The target was a DUF6129 domain-containing protein from Cohaesibacter.

Target sequence: MIDAALLDDVAGEVSAQGPGEEISAYLRSKWPKVHFTYCQDDDITTAQPIREHKTFNLYLVVGGEGCISFTSSEQTATGIVVAEVEEWEE

Starting nanobody, numbered sequentially along the chain: QVQLVESGGGSVQAGGSLRLSCVASGDTSNLDTYGWFRQAPGKEREGVAALIDSLGIRYYADSVKGRFTVSLDNAKNTVYLQMNSLKPEDTALYYCAAADPYIYGLLSPEEYDYWGQGTQVTVSA

Computed backbone of the complex, before any changes:
């Protein structure tokens, strides 16, 4: 189960430290029962984020026998995808 | 046991294209994440492209984004890497890798469980 409080805490950490592989390792150490993956958001075309931020989005996933699915259900979710939103207009 | 066998490597001139194939066999029912890696002589193995089939995620290294495409044919248990607009710096031994369905660092070679033997790609100027 991944509830709104956990999502808000994760979003706060990602906002403070920035999205990337390094933050994903930190997140795994802080929430060891939650599966975290980092990717870029433009690679996700089939799901809606559960949290939207300026530089990243969060998605919920659920693991099963031999597969993973995106979900909107906090009660069944087992993992979070941290997807970086590219801001290359600097 | 899972076995991965790459093919399709060869020599091309800059600007050319190649399509690599990786056939997975054995106990493949739990495989969901596939990656392509490459290693040039004297360098460390680096991630090129990866996919998570069940999520529809395709992820690419910045150096190849827009030029390479990774795909999966589940009916044939075959992962492809379409390489277009090839450059001499793409010259390397290319490896296919696979992992269980949990989400990992997609271009981190230490996270993959199964590896092929590699297929050579050589791009001449």
């Amino acid at each position: 189960m991944i509830d709104a409080a956990l999502l808000d805490d994760v979003a706060g950490e990602v906002s403070a430290q920035g999205p990337g592989e390094e933050i994903s390792a930190y997140l795994r150490s802080k929430w060891p029962k939650v599966h975290f993956t980092y990717c870029q958001d433009d690679d996700i075309t089939t799901a809606q984020p559960i949290r939207e931020h300026k530089t990243f989005n969060l998605y919920l996933v659920v693991g099963g026998e031999g597969c993973i699915s995106f979900t909107s259900s906090e009660q069944t979710a087992t993992g979070i995808v941290v997807a970086e939103v590219e801001e290359w207009e600097e | 046991q899972v076995q991965l066998v790459e093919s399709g490597g060869g020599s091309v001139q800059a600007g050319g294209s190649l399509r690599l194939s990786c056939v997975a066999s054995g106990d493949t029912s739990n495989l969901d994440t596939y990656g392509w890696f490459r290693q040039a002589p004297g360098k460390e193995r680096e991630g090129v492209a990866a996919l998570i089939d069940s999520l529809g995620i395709r992820y690419y290294a910045d150096s190849v984004k827009g030029r390479f495409t990774v795909s999966l044919d589940n009916a044939k248990n075959t992962v492809y890497l379409q390489m277009n607009s090839l450059k001499p710096e793409d010259t390397a031994l290319y490896y296919c890798a696979a992992a269980d369905p949990y989400i990992y660092g997609l271009l981190s070679p230490e996270e993959y469980d199964y590896w092929g033997q590699g297929t050579q790609v050589t791009v001449s100027a």

Every structure and binding outcome here was predicted from a model rather than measured.

The first candidate combined L55A in the binder's CDR2 loop with P101Y in CDR3. The original residues had no assignable contacts, since the starting nanobody could not be placed reliably on the target. L55A/P101Y was predicted to be a worse binder and was discarded. Its placement was also uncertain, leaving the decline unexplained.

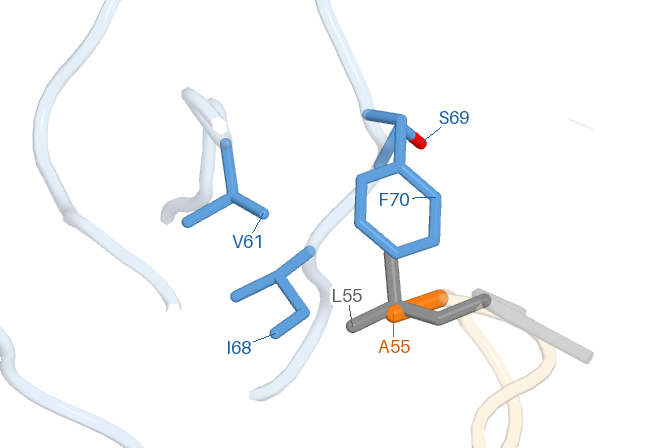
L55A beside target Val61, Ile68, Ser69 and Phe70, with the old side chain gray, the new one orange and target residues blue. Each close-up shows one of several predicted models, with close polar atoms joined by dashes; the description keeps to bonds found in a majority of the models.

N30D/G105D put acidic side chains into CDR1 and CDR3, again at positions with unknown partners. This candidate was expected to bind about as strongly as the parent sequence, the best design so far. No clear binding geometry emerged, and neither mutation was kept.

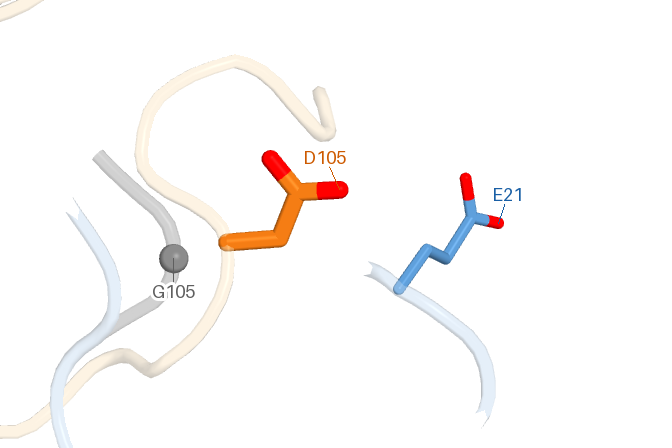
G105D with target Glu21.

I52L/I103V/Y104S changed one CDR2 and two CDR3 residues whose contacts were likewise undefined. Predicted binding improved, and this candidate became the parent sequence. It also had a credible position on the target. Binder Leu52 rested against target Ile68, while binder Val103 grazed His35 and Thr37. Binder Ser104 hydrogen-bonded to target Arg28 and the Phe36 backbone, and paired backbone to backbone with Tyr38. Such pairing may have aligned CDR3 along the target strand, although no single mutation could be credited.

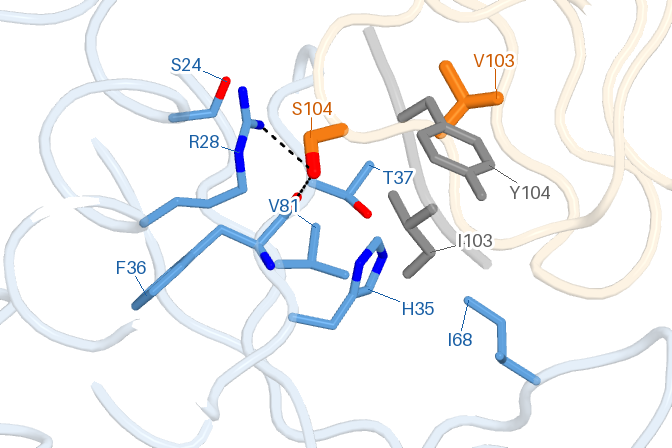
Y104S and I103V near target Arg28, His35, Phe36 and Thr37.

L106W/L107I altered binder Leu106, which lay against target Thr37, and binder Leu107, whose backbone hydrogen-bonded to target Glu21. The mutations compromised predicted affinity and were dropped. The complex could no longer be modelled reliably. Tryptophan's large ring system or isoleucine's branching near the backbone may have fitted the loop poorly.

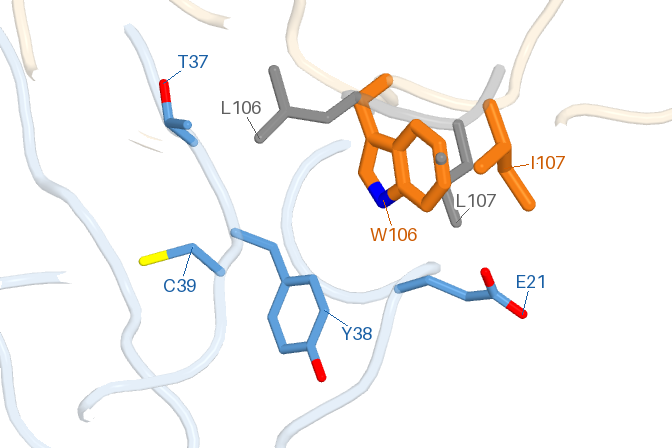
L106W/L107I with target Glu21, Thr37, Tyr38 and Cys39.

R58K/S104Y replaced binder Arg58, which skimmed target Asp43, and restored tyrosine where serine had bonded to target Arg28, Phe36 and Tyr38. The prediction was a neutral change, and the parent sequence stood. Binder Tyr104 traded serine's side-chain bonds for a bond to the target Gly20 backbone and packing against Glu21, Ser24, Leu27 and the strand from Phe36 to Tyr38. Backbone pairing with target Tyr38 survived, suggesting that it mattered more than the particular side chain.

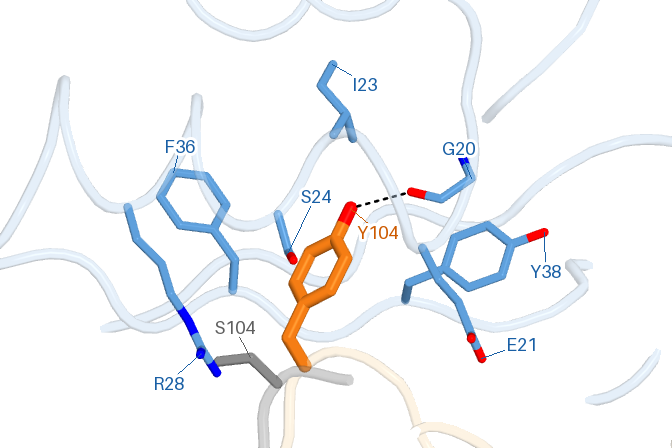
S104Y among target Gly20, Glu21, Ser24, Arg28, Phe36 and Tyr38.

In L55N/L106F, the outgoing binder Leu55 had nestled among target Val61, Ile68, Ser69 and Phe70, and binder Leu106 had met Thr37. This candidate was predicted to bind far more weakly than the parent sequence and was set aside. Its contacts could not be established, but a polar amide would plausibly be a poor substitute for leucine on that largely hydrophobic patch.

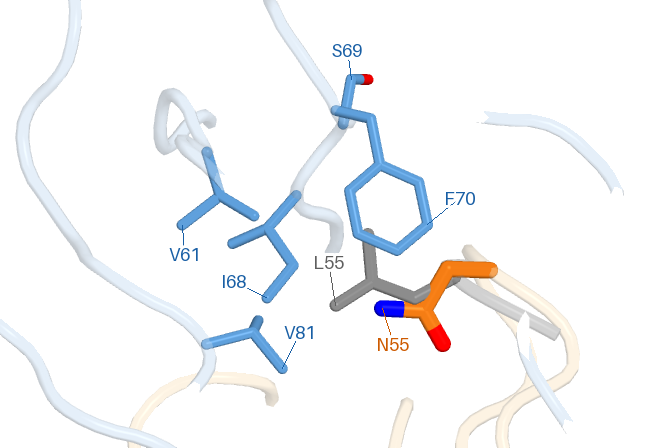
L55N overlaid on the parent structure, with target Val61, Ile68, Ser69 and Phe70.

G56F/G105A added side chains to binder glycines that lightly touched target Asp43 and Ser24, respectively. For this variant, computed binding deteriorated, so both glycines stayed. No dependable structure was obtained. Crowding or lost backbone freedom at position 56 was a possible cause, inseparable from any effect of the alanine.

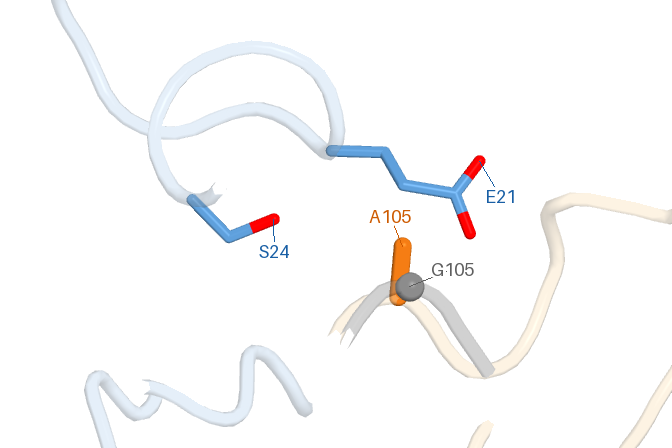
G105A beside target Glu21 and Ser24.

L106M/S108N exchanged the binder leucine resting on target Thr37 and a serine at the fringe of target Glu21. The mutations left predicted affinity about the same and were not adopted. Binder Met106 preserved the packing, Asn108 made no lasting contact, and the Val103 backbone gained a hydrogen bond to target Thr37. Another hydrophobic side chain could apparently serve at position 106.

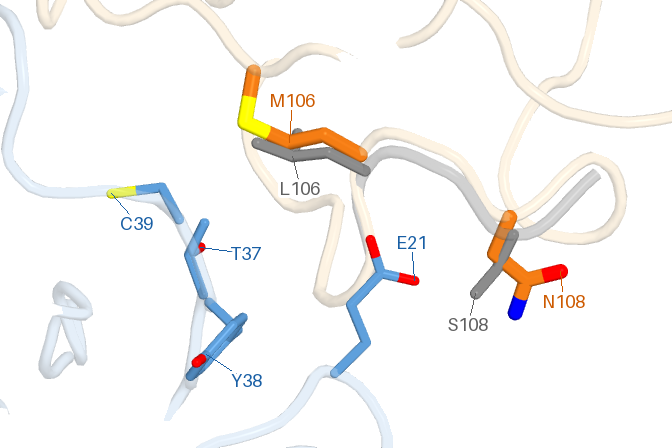
L106M/S108N with target Glu21, Thr37, Tyr38 and Cys39.

D100G/G105T changed binder Asp100, which had no persistent target contact, and Gly105, which brushed target Ser24. The result was a better binder by prediction, and it became the parent sequence. Binder Thr105 packed against target Glu21 and hydrogen-bonded to Ser24, a dual role suited to its methyl and hydroxyl groups. Binder Gly100 still did not engage the target but may have relaxed the loop. Elsewhere, binder Arg58 gained a salt bridge to target Asp43 and binder Leu52 lost its packing on Ile68, so the benefit may have involved a wider adjustment.

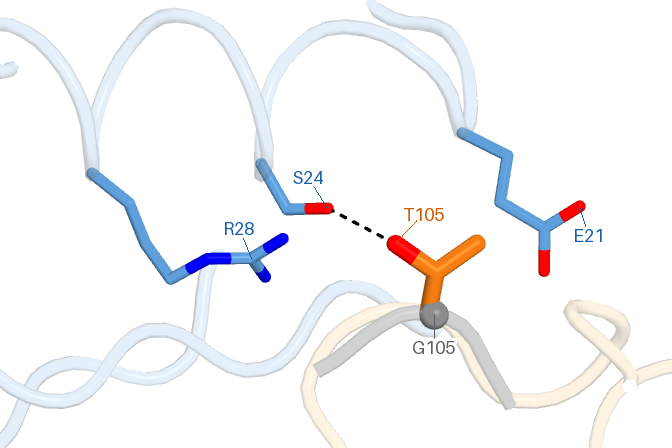
G105T near target Glu21, Ser24 and Arg28.

L55W/Y59D replaced the binder leucine on the hydrophobic patch together with Tyr59, which lay across target Glu21, Tyr38, Cys39 and Gln40. This candidate was expected to bind much more weakly than the parent sequence and was rejected. Its orientation was unresolved. Tryptophan may have been too large for the patch, while aspartate removed an aromatic surface and could have repelled target Glu21.

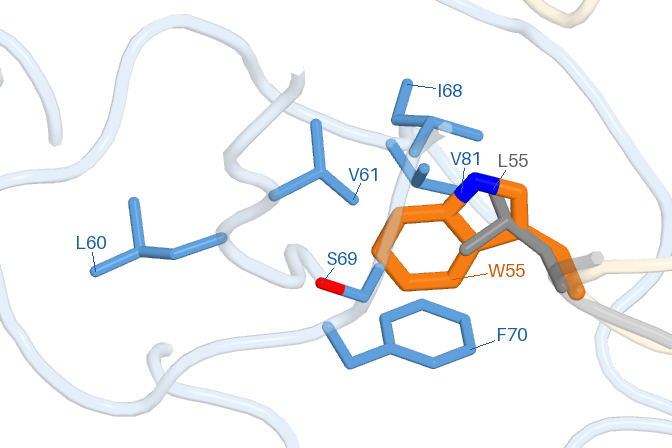
L55W superimposed on the parent structure, with target Leu60, Val61, Ile68 and Phe70.

Y59S/Y102S/S104T changed that same binder Tyr59, the strand-pairing Ser104, and Tyr102. The latter had packed against target His35, Gly63, Gly64 and Ile68 and hydrogen-bonded to the backbone of Gly63, Gly64 and Cys67. Modelled binding deteriorated sharply, and the parent sequence was retained. Binder Thr104 preserved the strand pairing, but Ser59 only grazed target Cys39 and Gln40, and binder Ser102 scarcely reached target His35. The serines were probably too short to replace the rings.

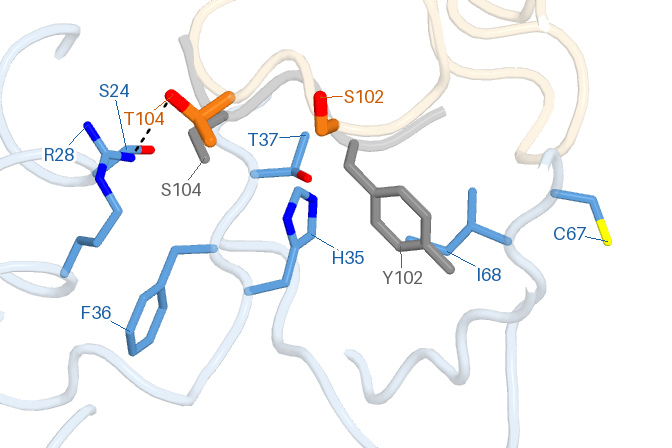
S104T and Y102S with target Arg28, His35, Phe36, Cys67 and Ile68.

L55H/Y102N substituted the binder leucine and tyrosine that both leaned on target Ile68 and its surroundings. The mutations severely compromised predicted affinity and were discarded. No trustworthy geometry remained, but both introduced more polar side chains where nonpolar packing had probably been useful.

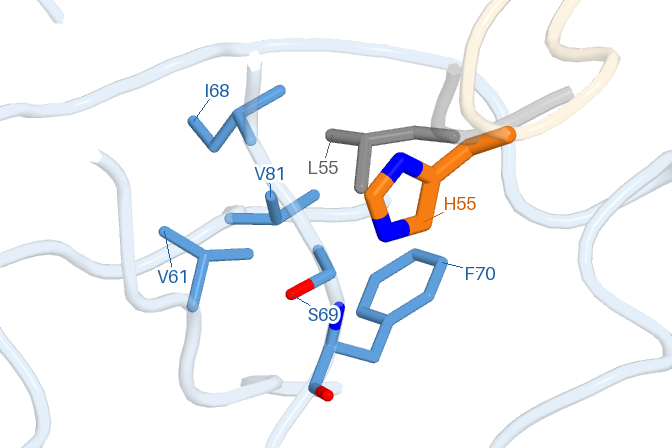
L55H overlaid on the parent structure, near target Val61, Ile68, Ser69 and Phe70.

L55W/S104T/T105Y enlarged binder Leu55 on the hydrophobic patch, Ser104 at the target strand, and Thr105 beside target Glu21 and Ser24. The prediction was a far worse binder, which was not pursued. Its contacts were indeterminate. Since threonine had already preserved strand pairing at position 104, crowding by either aromatic residue seemed the likelier cause.

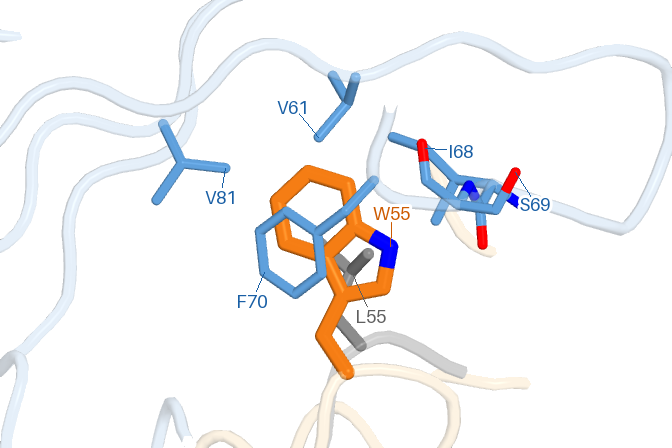
L55W placed on the parent structure, beside target Val61, Ile68, Phe70 and Val81.

A99M/L106F changed binder Ala99, which had no stable target contact, and Leu106, by now only loosely touching target Glu21, Tyr38 and Cys39. This candidate was predicted to bind far more strongly than the parent sequence and replaced it. Binder Phe106 packed against target Thr37 and Cys39, and the backbones of binder Val103 and Ser104 gained hydrogen bonds to target His35 and Ser24, respectively. Binder Leu52 returned to target Ile68, although the salt bridge to Asp43 was lost. The flat ring may have seated CDR3 better on the strand, and Met99, without steady target contact, could have helped indirectly. In hindsight, L55N was the likelier liability in L55N/L106F, though the parent sequences differed.

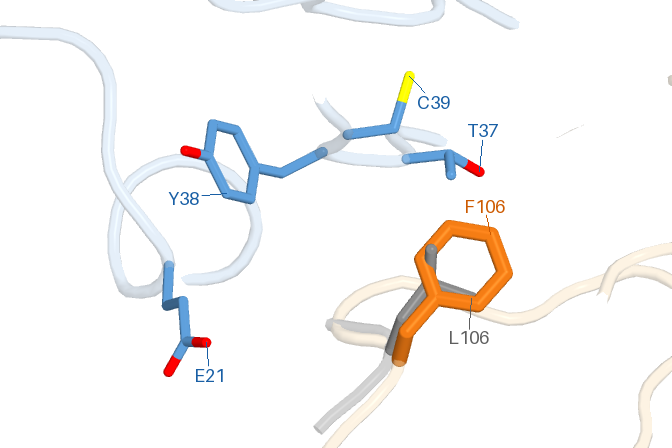
L106F with target Glu21, Thr37, Tyr38 and Cys39.

L55M/R58K/V103I made conservative changes to binder Leu55 on the hydrophobic patch, Arg58 near target Asp43, and Val103, whose backbone bonded to target His35 and Thr37. Predicted binding deteriorated greatly, and the mutations were dropped. The candidate could not be positioned with confidence. Because R58K had appeared in a neutral candidate, suspicion fell on side-chain shape at position 55 or 103.

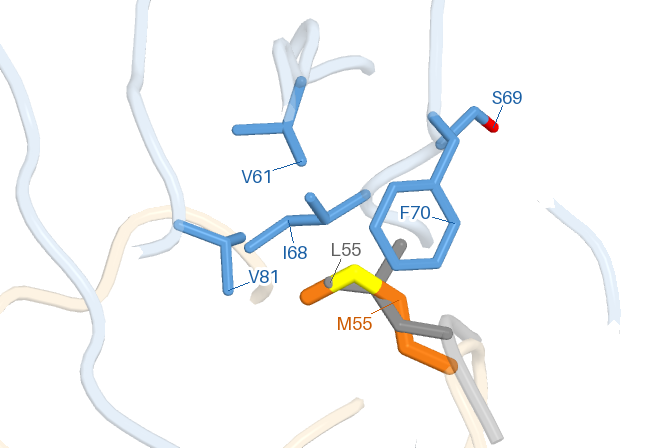
L55M among target Val61, Ile68, Ser69 and Phe70.

G56T/Y102P replaced binder Gly56, marginally touching target Asp43, and binder Tyr102, which packed against target His35, Gly63 and Ile68 and bonded to the Gly64 backbone. The mutations greatly reduced computed affinity and were not kept. Binder Thr56 still only skimmed Asp43, Pro102 retained just the His35 contact, and binder Leu52, Ser54 and Pro101 lost their packing on target Ile68. Proline lacks tyrosine's reach and hydroxyl and may also have distorted the loop.

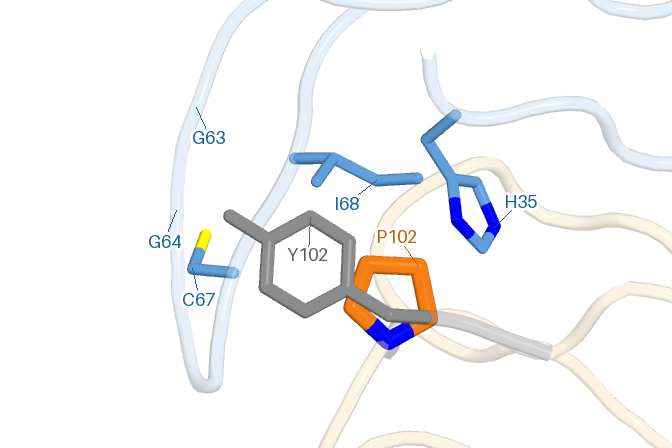
Y102P with target His35, Gly63, Gly64, Cys67 and Ile68.

I57F/Y102N changed binder Ile57, which rested on target Cys39, and the tyrosine spanning target His35 and Ile68. This was predicted to be a much worse binder, and the parent sequence stood. With no reliable structure the cause was uncertain, although the result matched those of the other candidates lacking Tyr102.

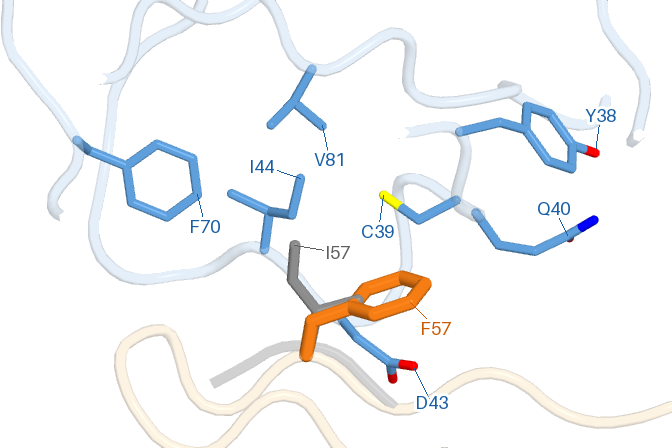
I57F overlaid on the parent structure, near target Cys39, Asp43, Ile44 and Phe70.

The best design overall therefore carried I52L/A99M/D100G/I103V/Y104S/G105T/L106F. It was predicted to bind far better than the starting nanobody, with moderate confidence in the modelled interface.

Final sequence: QVQLVESGGGSVQAGGSLRLSCVASGDTSNLDTYGWFRQAPGKEREGVAALLDSLGIRYYADSVKGRFTVSLDNAKNTVYLQMNSLKPEDTALYYCAAMGPYVSTFLSPEEYDYWGQGTQVTVSA

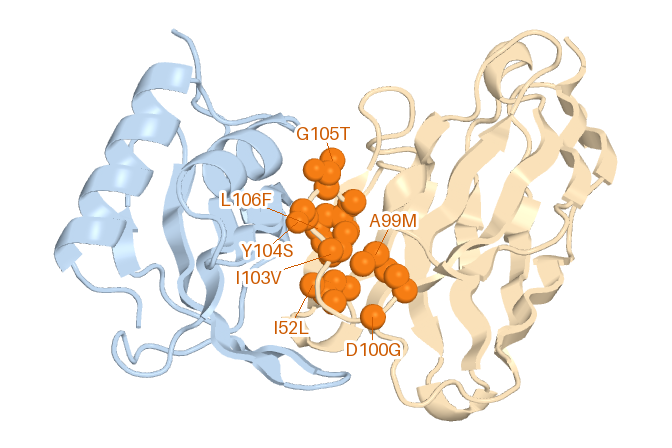
The final complex, with the target pale blue, the binder pale orange and side chains that differ from the start as orange spheres.

The predictions favored a binder whose CDR3 backbone, at positions 103 and 104, hydrogen-bonded along the target strand from His35 to Tyr38. Serine or tyrosine could serve at 104. The preferred neighbors were a small, hydroxyl-bearing threonine at 105, facing target Glu21, and a hydrophobic residue at 106, over target Thr37 and Cys39, with phenylalanine in the best design. These arrived alongside binder Gly100 and Met99, whose contributions were never separated.

The predictions also favored covering target Ile68 with binder Leu52, Ser54, Leu55, Pro101 and Tyr102, and target Cys39 with binder Ile57 and Tyr59. Every candidate that replaced the branched, nonpolar Leu55, the aromatic Tyr59 or Tyr102, or the flexible Gly56 fared worse, although always with accompanying mutations. The changes to avoid, on this evidence, were altering the size, shape or polarity of position 55, shortening either tyrosine, and adding bulk at position 56.